# Side-chain replacements in a minibinder against a TfoX domain protein

The starting design is a helical minibinder of 79 residues. It lays its first two helices across strands and loops of its target, a bacterial TfoX N-terminal domain-containing protein.

Target sequence: MPAKHDGFKDFVLDQLSDMSGVRCRAMFGGHGLYRGTAFFGIIHKGRLYFKVTPRTVARYKNHGMAPFRPNAKQTLSSFYEVPVEIIEDAEQVIDWAVASVPR

Starting design: MENLSPGEREERIRREVEEAHEEIMEAYIKLMERWLENGESREKIEALHRIDDKFIELREQGKASKEEIEKGKRYLESQ

This is the structural model for those sequences.
Amino acid sequence: MPAKHDGFKDFVLDQLSDMSGVRCRAMFGGHGLYRGTAFFGIIHKGRLYFKVTPRTVARYKNHGMAPFRPNAKQTLSSFYEVPVEIIEDAEQVIDWAVASVPR
Amino acid sequence: MENLSPGEREERIRREVEEAHEEIMEAYIKLMERWLENGESREKIEALHRIDDKFIELREQGKASKEEIEKGKRYLESQ
């Protein structure tokens, strides 16, 4: 009945299920992904974004990904879209997610 | 300028509220990142989460207003 369900969010959480300590919280316009208190990801309008560092951003760009734009006027360049081919591979999406969590 | 039909006015209002939500999202994320990087207390971070929860609840109830969202954004930006 109240199955207003974000299927993409549920899929992403399932793909990350072997990564310990992941929490998902509803957030303005989407969902935030945390490991403990470390905020590392955003789910927004059917897309996944991970926090990037200078060491990790190149792999996103090499897949043709761009920074997160929550609207036409704003860009959050600390987050990049995660490619669908990575999301669909649980091992790879976990690897990218772990790299997005500060040590 | 042109008068909008009732349907067009409703759609414009909905777009404006949605745009305001996306703009406060930026302010919220920037503040969250700064506070986490600064090592702010768990209690302070949870208070920030409660602000977000309130606006989500209002949106789900159909009670969101552009004015209140913009007030929330100004508050977050002042922190």

Binder helix 1 runs past target P70, Q74 and L76 toward F39, while helix 2 lies along target R25 to F28. All structures and binding effects here come from computed complexes, not from measurements.

Each candidate is made from the working design, the best so far, and compared with it. Replacements are always in the binder and carry forward only where stated.

## Contacts along helices 1 and 2

Binder F55, in helix 2, rests against target F28. Does F55M strengthen binding?

Prediction: No, binding gets weaker. The complex cannot be modelled reliably, so the new contacts are unknown. Pairing the two aromatic rings may help in this version of the binder.

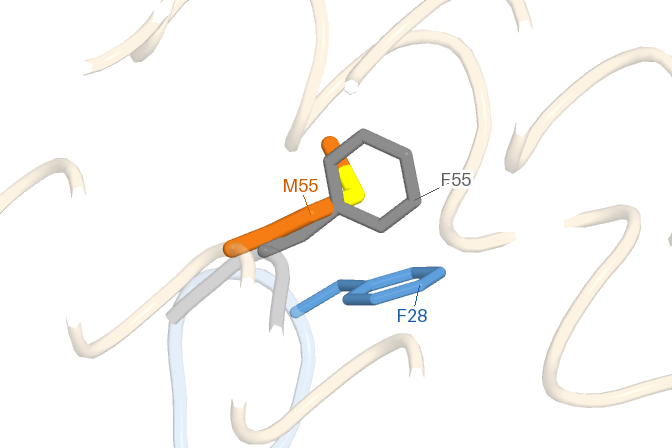
F55M beside target F28, with the old side chain gray, the new one orange and the target blue. Here and below, any dashes link polar atoms that lie close in one sampled model; some don't hold up in repeat predictions, and the text doesn't count them.

Binder E26, in helix 1, hydrogen-bonds to target Q74 and touches L76. Does E26R bring about stronger binding than the working design's?

Prediction: No, binding weakens, and the binder's placement is uncertain. Long, charged arginine may fit poorly against this loop.

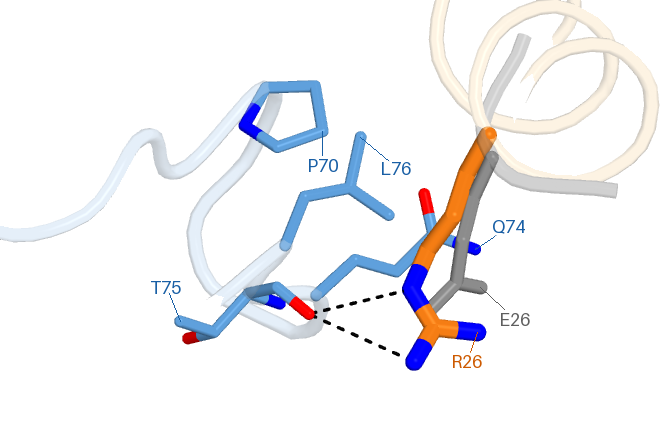
E26R near target P70, Q74, T75 and L76.

Binder L36 in helix 1 meets target T37, and binder I56 in helix 2 meets target A26 and M27. Any binding penalty from L36F+I56V?

Prediction: Yes, a penalty. No dependable arrangement emerges to show whether added bulk at 36 or lost bulk at 56 is responsible.

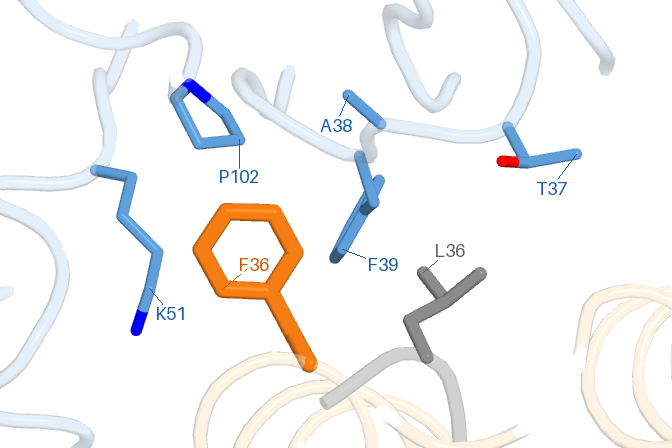
L36F near target T37, A38, F39 and K51.

Binder M32, in helix 1, leans on target F39, a strand residue. Does the M32A variant lose affinity?

Prediction: Yes, much affinity is lost, and the docking is unclear. Alanine is probably too short to cover the ring.

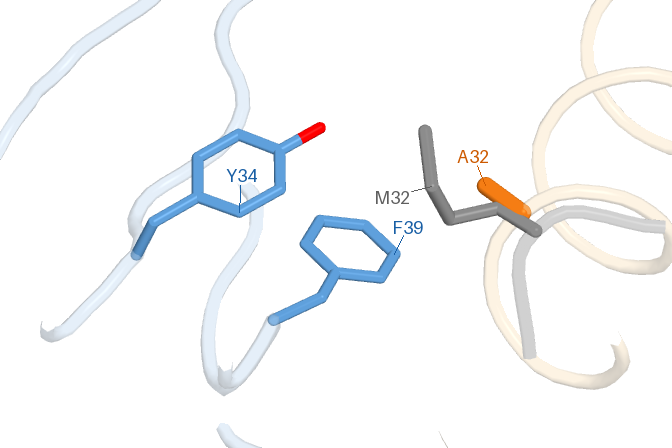
M32A beside target Y34 and F39.

Binder E22, in helix 1, forms a salt bridge with target K45 and touches P70 and N71. Does E22K strengthen binding?

Prediction: No, binding gets far weaker. The resulting geometry is unreliable, but a positive charge beside target K45 plausibly causes repulsion.

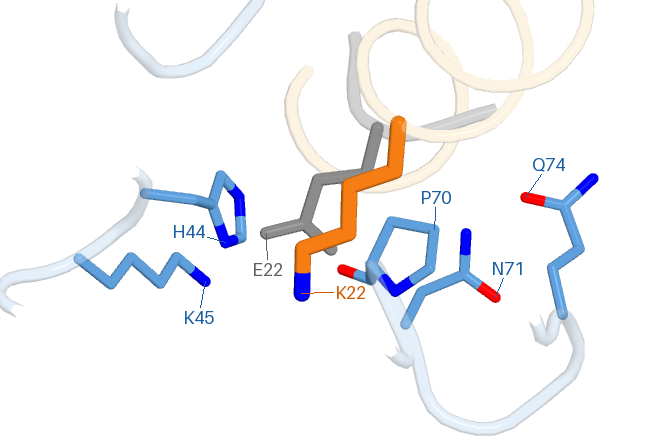
E22K laid onto the earlier design's pose, near target H44, K45, P70 and N71.

In helix 1, binder E23 contacts target Q74, while binder E37 only grazes target K51. Does E23S+E37W bring about stronger binding?

Prediction: No, binding weakens sharply. Without a trustworthy structure, contacts cannot explain the loss, and neither replacement can be singled out.

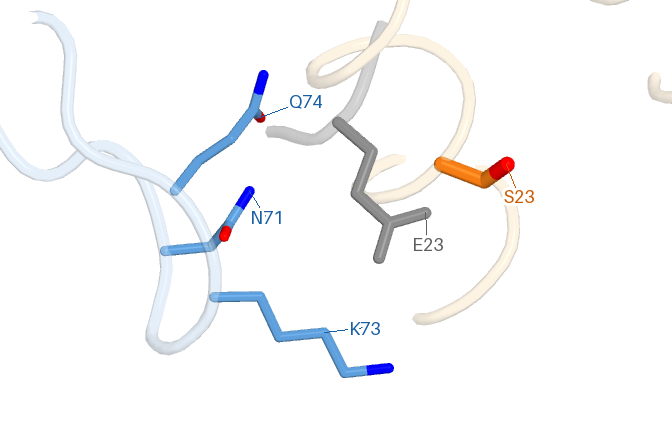
E23S near target N71, K73 and Q74.

Binder E22 pairs with target K45, and binder M25, a turn along, nestles against target F28, H44 and F68. Any penalty from E22L+M25L?

Prediction: Yes, binding suffers, and the fit is unresolved. The lost charge or the swap of flexible methionine for branched leucine could be the cause.

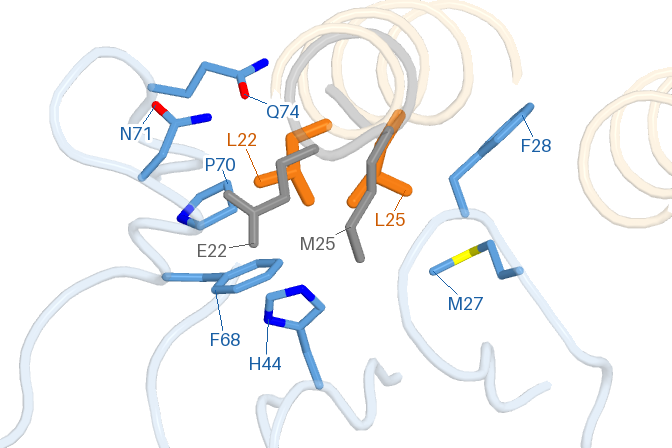
E22L+M25L among target F28, H44, F68, P70 and N71.

Binder H49, in helix 2, lies against the target's strand residues R25 and Y34. Does the H49N variant lose affinity?

Prediction: Yes, a great deal, and the binder has no clear placement. Asparagine stays polar but lacks the ring that may suit these flat side chains.

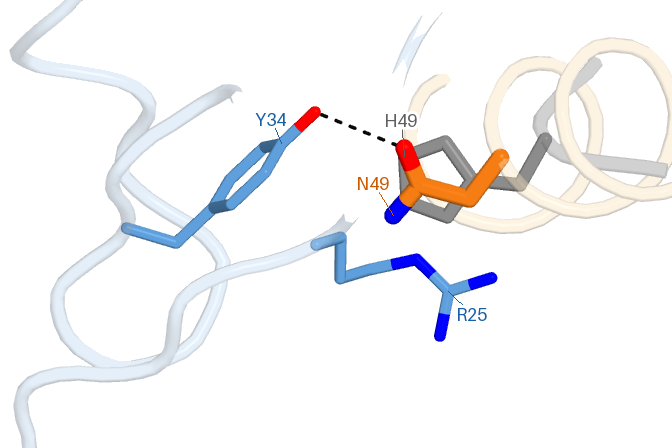
H49N beside target R25 and Y34.

Binder D52, in helix 2, touches target M27 and F28 and hydrogen-bonds to the F28 backbone. Binder E22 bridges to target K45. Does E22F+D52E strengthen binding?

Prediction: No, binding gets far weaker, with the geometry in doubt. A longer acid at 52 might miss the backbone hydrogen bond, though its effect is not isolated.

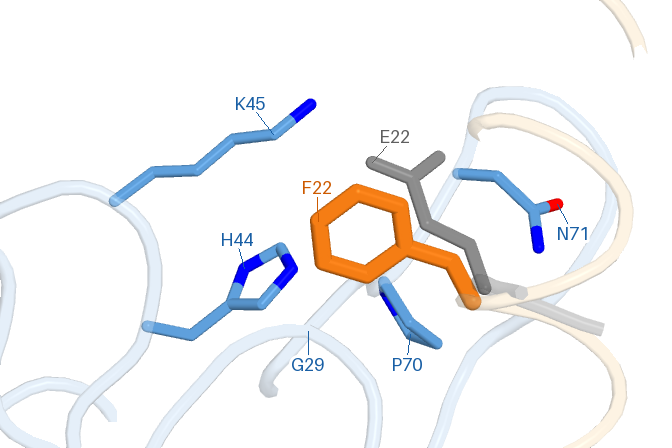
E22F laid onto the earlier design's pose, near target H44, K45, P70 and N71.

## The middle of helix 1 and its neighbors

The working design is still the starting one. Its I24 touches target F28, and its E26 meets target Q74 and L76. Does I24F+E26V bring about stronger binding?

Prediction: Yes, far stronger binding results, and both replacements carry forward. Binder F24 meets target F28, while binder V26 gives up the hydrogen bond and fits against target P70, Q74 and L76. Ring pairing and a compact nonpolar contact may both contribute.

Nearby, binder H21 gains target F28, binder M32 gains target Y34, and binder M25 trades target F28 for G29. Binder Y28 and L36 lose target F28 and T37, respectively.

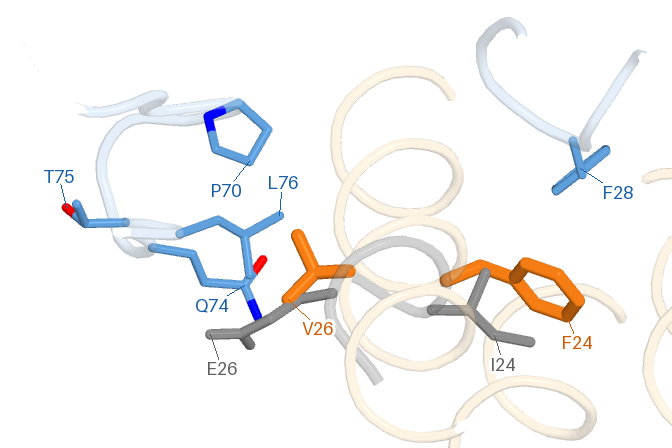
I24F+E26V with target F28, P70, Q74 and L76.

Binder M32 now touches target Y34 and F39. Any binding penalty from M32L?

Prediction: None; it's a bonus, and L32 joins the working design. Leucine touches the same residues, so contacts alone do not explain the gain. It may supply the bulk that alanine lacks with less flexibility than methionine.

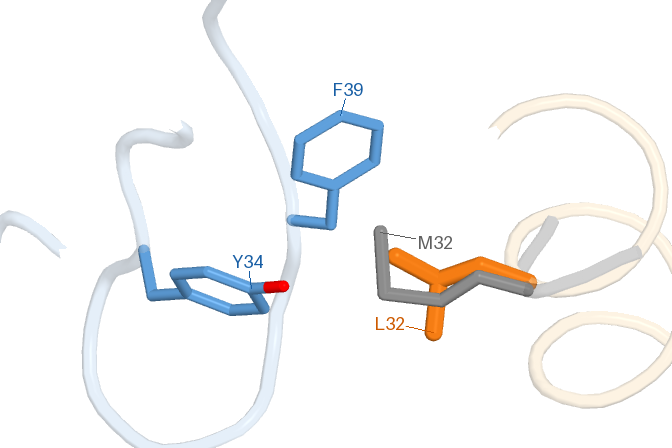
M32L beside target Y34 and F39.

Binder I29 sits among target M27, F39, I42 and L76, and binder F55 against target F28. Does the I29V+F55M variant lose affinity?

Prediction: No, affinity is roughly preserved. Both new side chains stay nonpolar and keep their partners. F55M alone is unfavorable in the starting design, so its cost seems to depend on the surrounding residues.

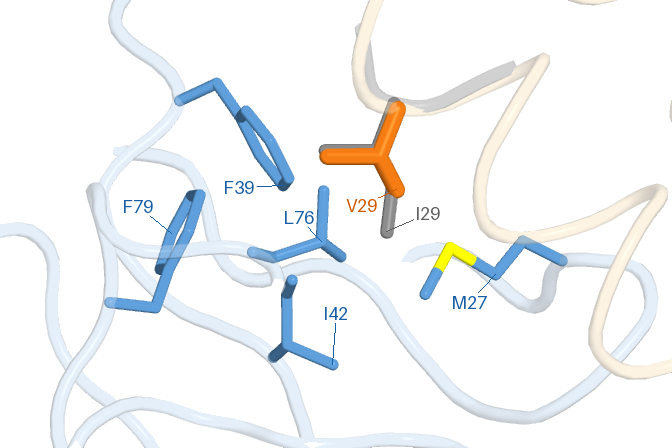
I29V among target M27, F39, I42, L76 and F79.

Binder V26 contacts target P70, Q74 and L76, while binder A64, in a loop, touches target F28. Does V26S+A64Q strengthen binding?

Prediction: No, binding gets weaker. Binder Q64 still touches target F28, and binder E22 gains target P70. Serine hydrogen-bonds to target Q74 but loses valine's packing, a likely cause, though A64Q may contribute.

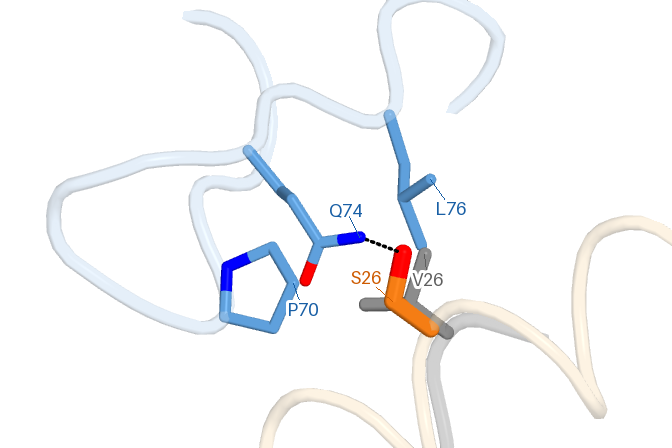
V26S near target P70, Q74 and L76.

## The early turns of helix 1

Binder E22 now touches target H44 and N71 and keeps its salt bridge with K45. Does E22S bring about stronger binding?

Prediction: No; binding about matches the working design's. Serine contacts target P70 and N71 and hydrogen-bonds to the latter, perhaps offsetting the lost salt bridge.

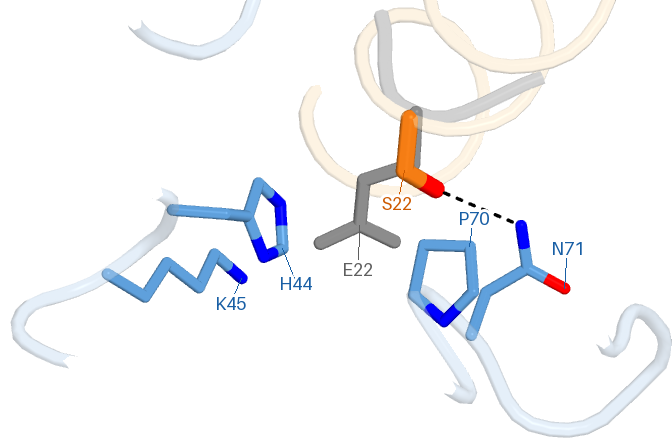
E22S near target H44, K45, P70 and N71.

Binder F24 rests against target F28. Any binding penalty from F24E?

Prediction: Yes, a large one. Glutamate still reaches target F28, and binder M25 regains that contact while binder I69, in helix 3, loses it. Burying a charge against this nonpolar ring is probably costly.

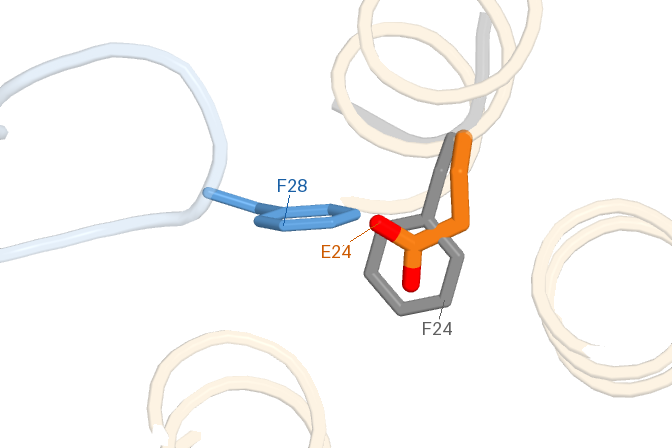
F24E beside target F28.

Binder E22 remains next to target H44, K45 and N71. Does the E22W variant lose affinity?

Prediction: No, affinity stays about the same. Tryptophan touches those residues and target G29, without the salt bridge. Binder H21 also reaches target G29 and hydrogen-bonds to its backbone. The added contacts may balance the lost charge pairing.

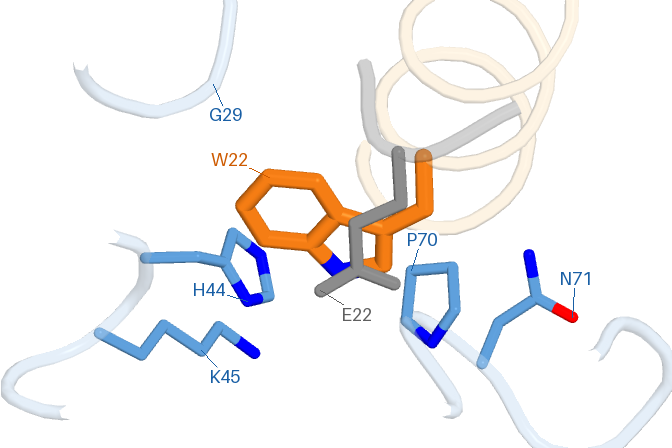
E22W near target G29, H44, K45 and N71.

Binder H21 touches target F28. Does H21T strengthen binding?

Prediction: Yes, it strengthens binding, and T21 enters the working design. The partner is unchanged, so the reason is uncertain. Smaller threonine may fit more easily beside the ring.

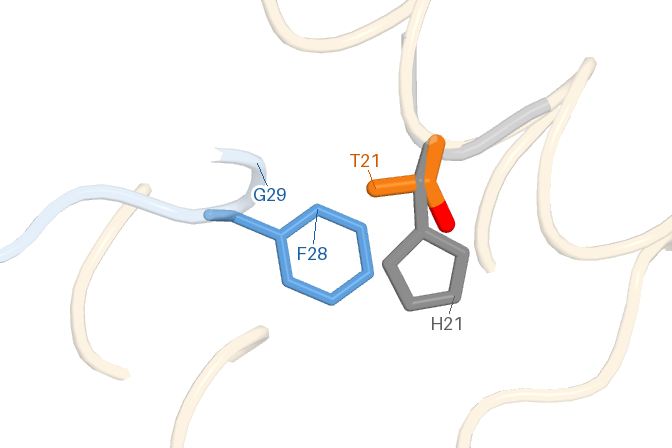
H21T beside target F28 and G29.

Binder E19 forms a salt bridge with target K73, in a loop. Does E19Y bring about stronger binding?

Prediction: No; binding is about level with the working design's. Tyrosine lies against target N71 instead, suggesting that this salt bridge is replaceable.

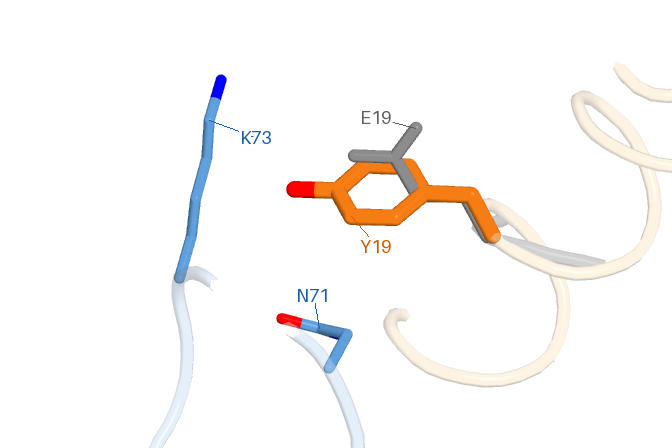
E19Y near target N71 and K73.

## The surface around target M27 and F28

Binder I29 contacts target M27, F39, I42 and L76, and binder F55 contacts target F28. Any penalty from I29V+F55Y?

Prediction: None, and no bonus either, so neither replacement is kept. Valine retains those partners and adds target F79, while tyrosine stays against target F28. Similar chemistry at both positions probably preserves the fit.

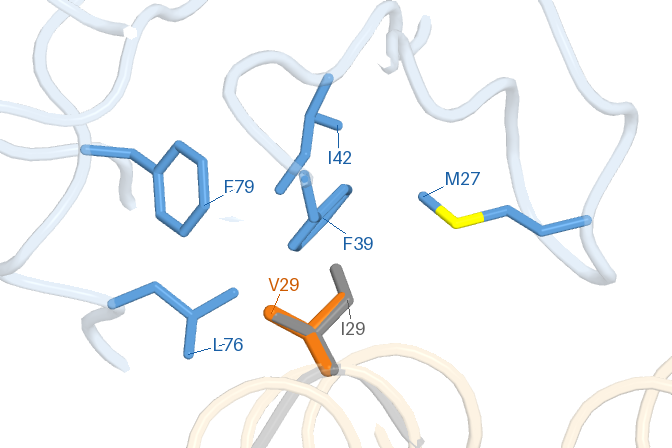
I29V with target M27, F39, I42, L76 and F79.

## The whole interface

The best design carries H21T+I24F+E26V+M32L. Its complex is modelled with confidence, and it is predicted to bind far better than the starting design.

Final design: MENLSPGEREERIRREVEEATEEFMVAYIKLLERWLENGESREKIEALHRIDDKFIELREQGKASKEEIEKGKRYLESQ

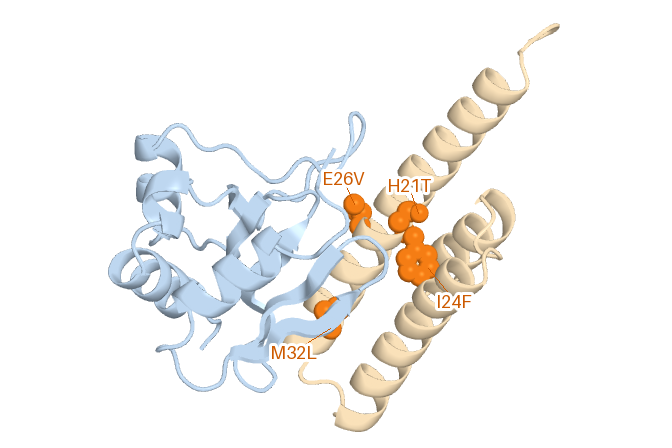
The final complex, with the target pale blue, the binder pale orange and side chains that differ from the start as orange spheres.

The predictions favor a largely nonpolar enclosure for target F28, with phenylalanine at binder position 24 and threonine at 21, alongside binder F55, I56 and I69. They favor leucine at binder 32 against target F39. On the evidence of paired replacements, they also favor valine at binder 26 against target P70 and L76, and accept isoleucine or valine at binder 29.

In helix 2, they favor keeping binder H49 against target R25 and Y34 and, less certainly, binder D52 at the target's F28 backbone. Binder E33 and D53 form salt bridges with target K51 and R25, respectively, though their importance is untested. Once F24, V26 and L32 are present, binder position 19 tolerates tyrosine, and 22 tolerates serine or tryptophan.

The binder choices expected to weaken binding are glutamate at 24, lysine at 22, arginine or possibly serine at 26, alanine at 32 and asparagine at 49. Methionine at 55 is a risk that depends on the rest of the design.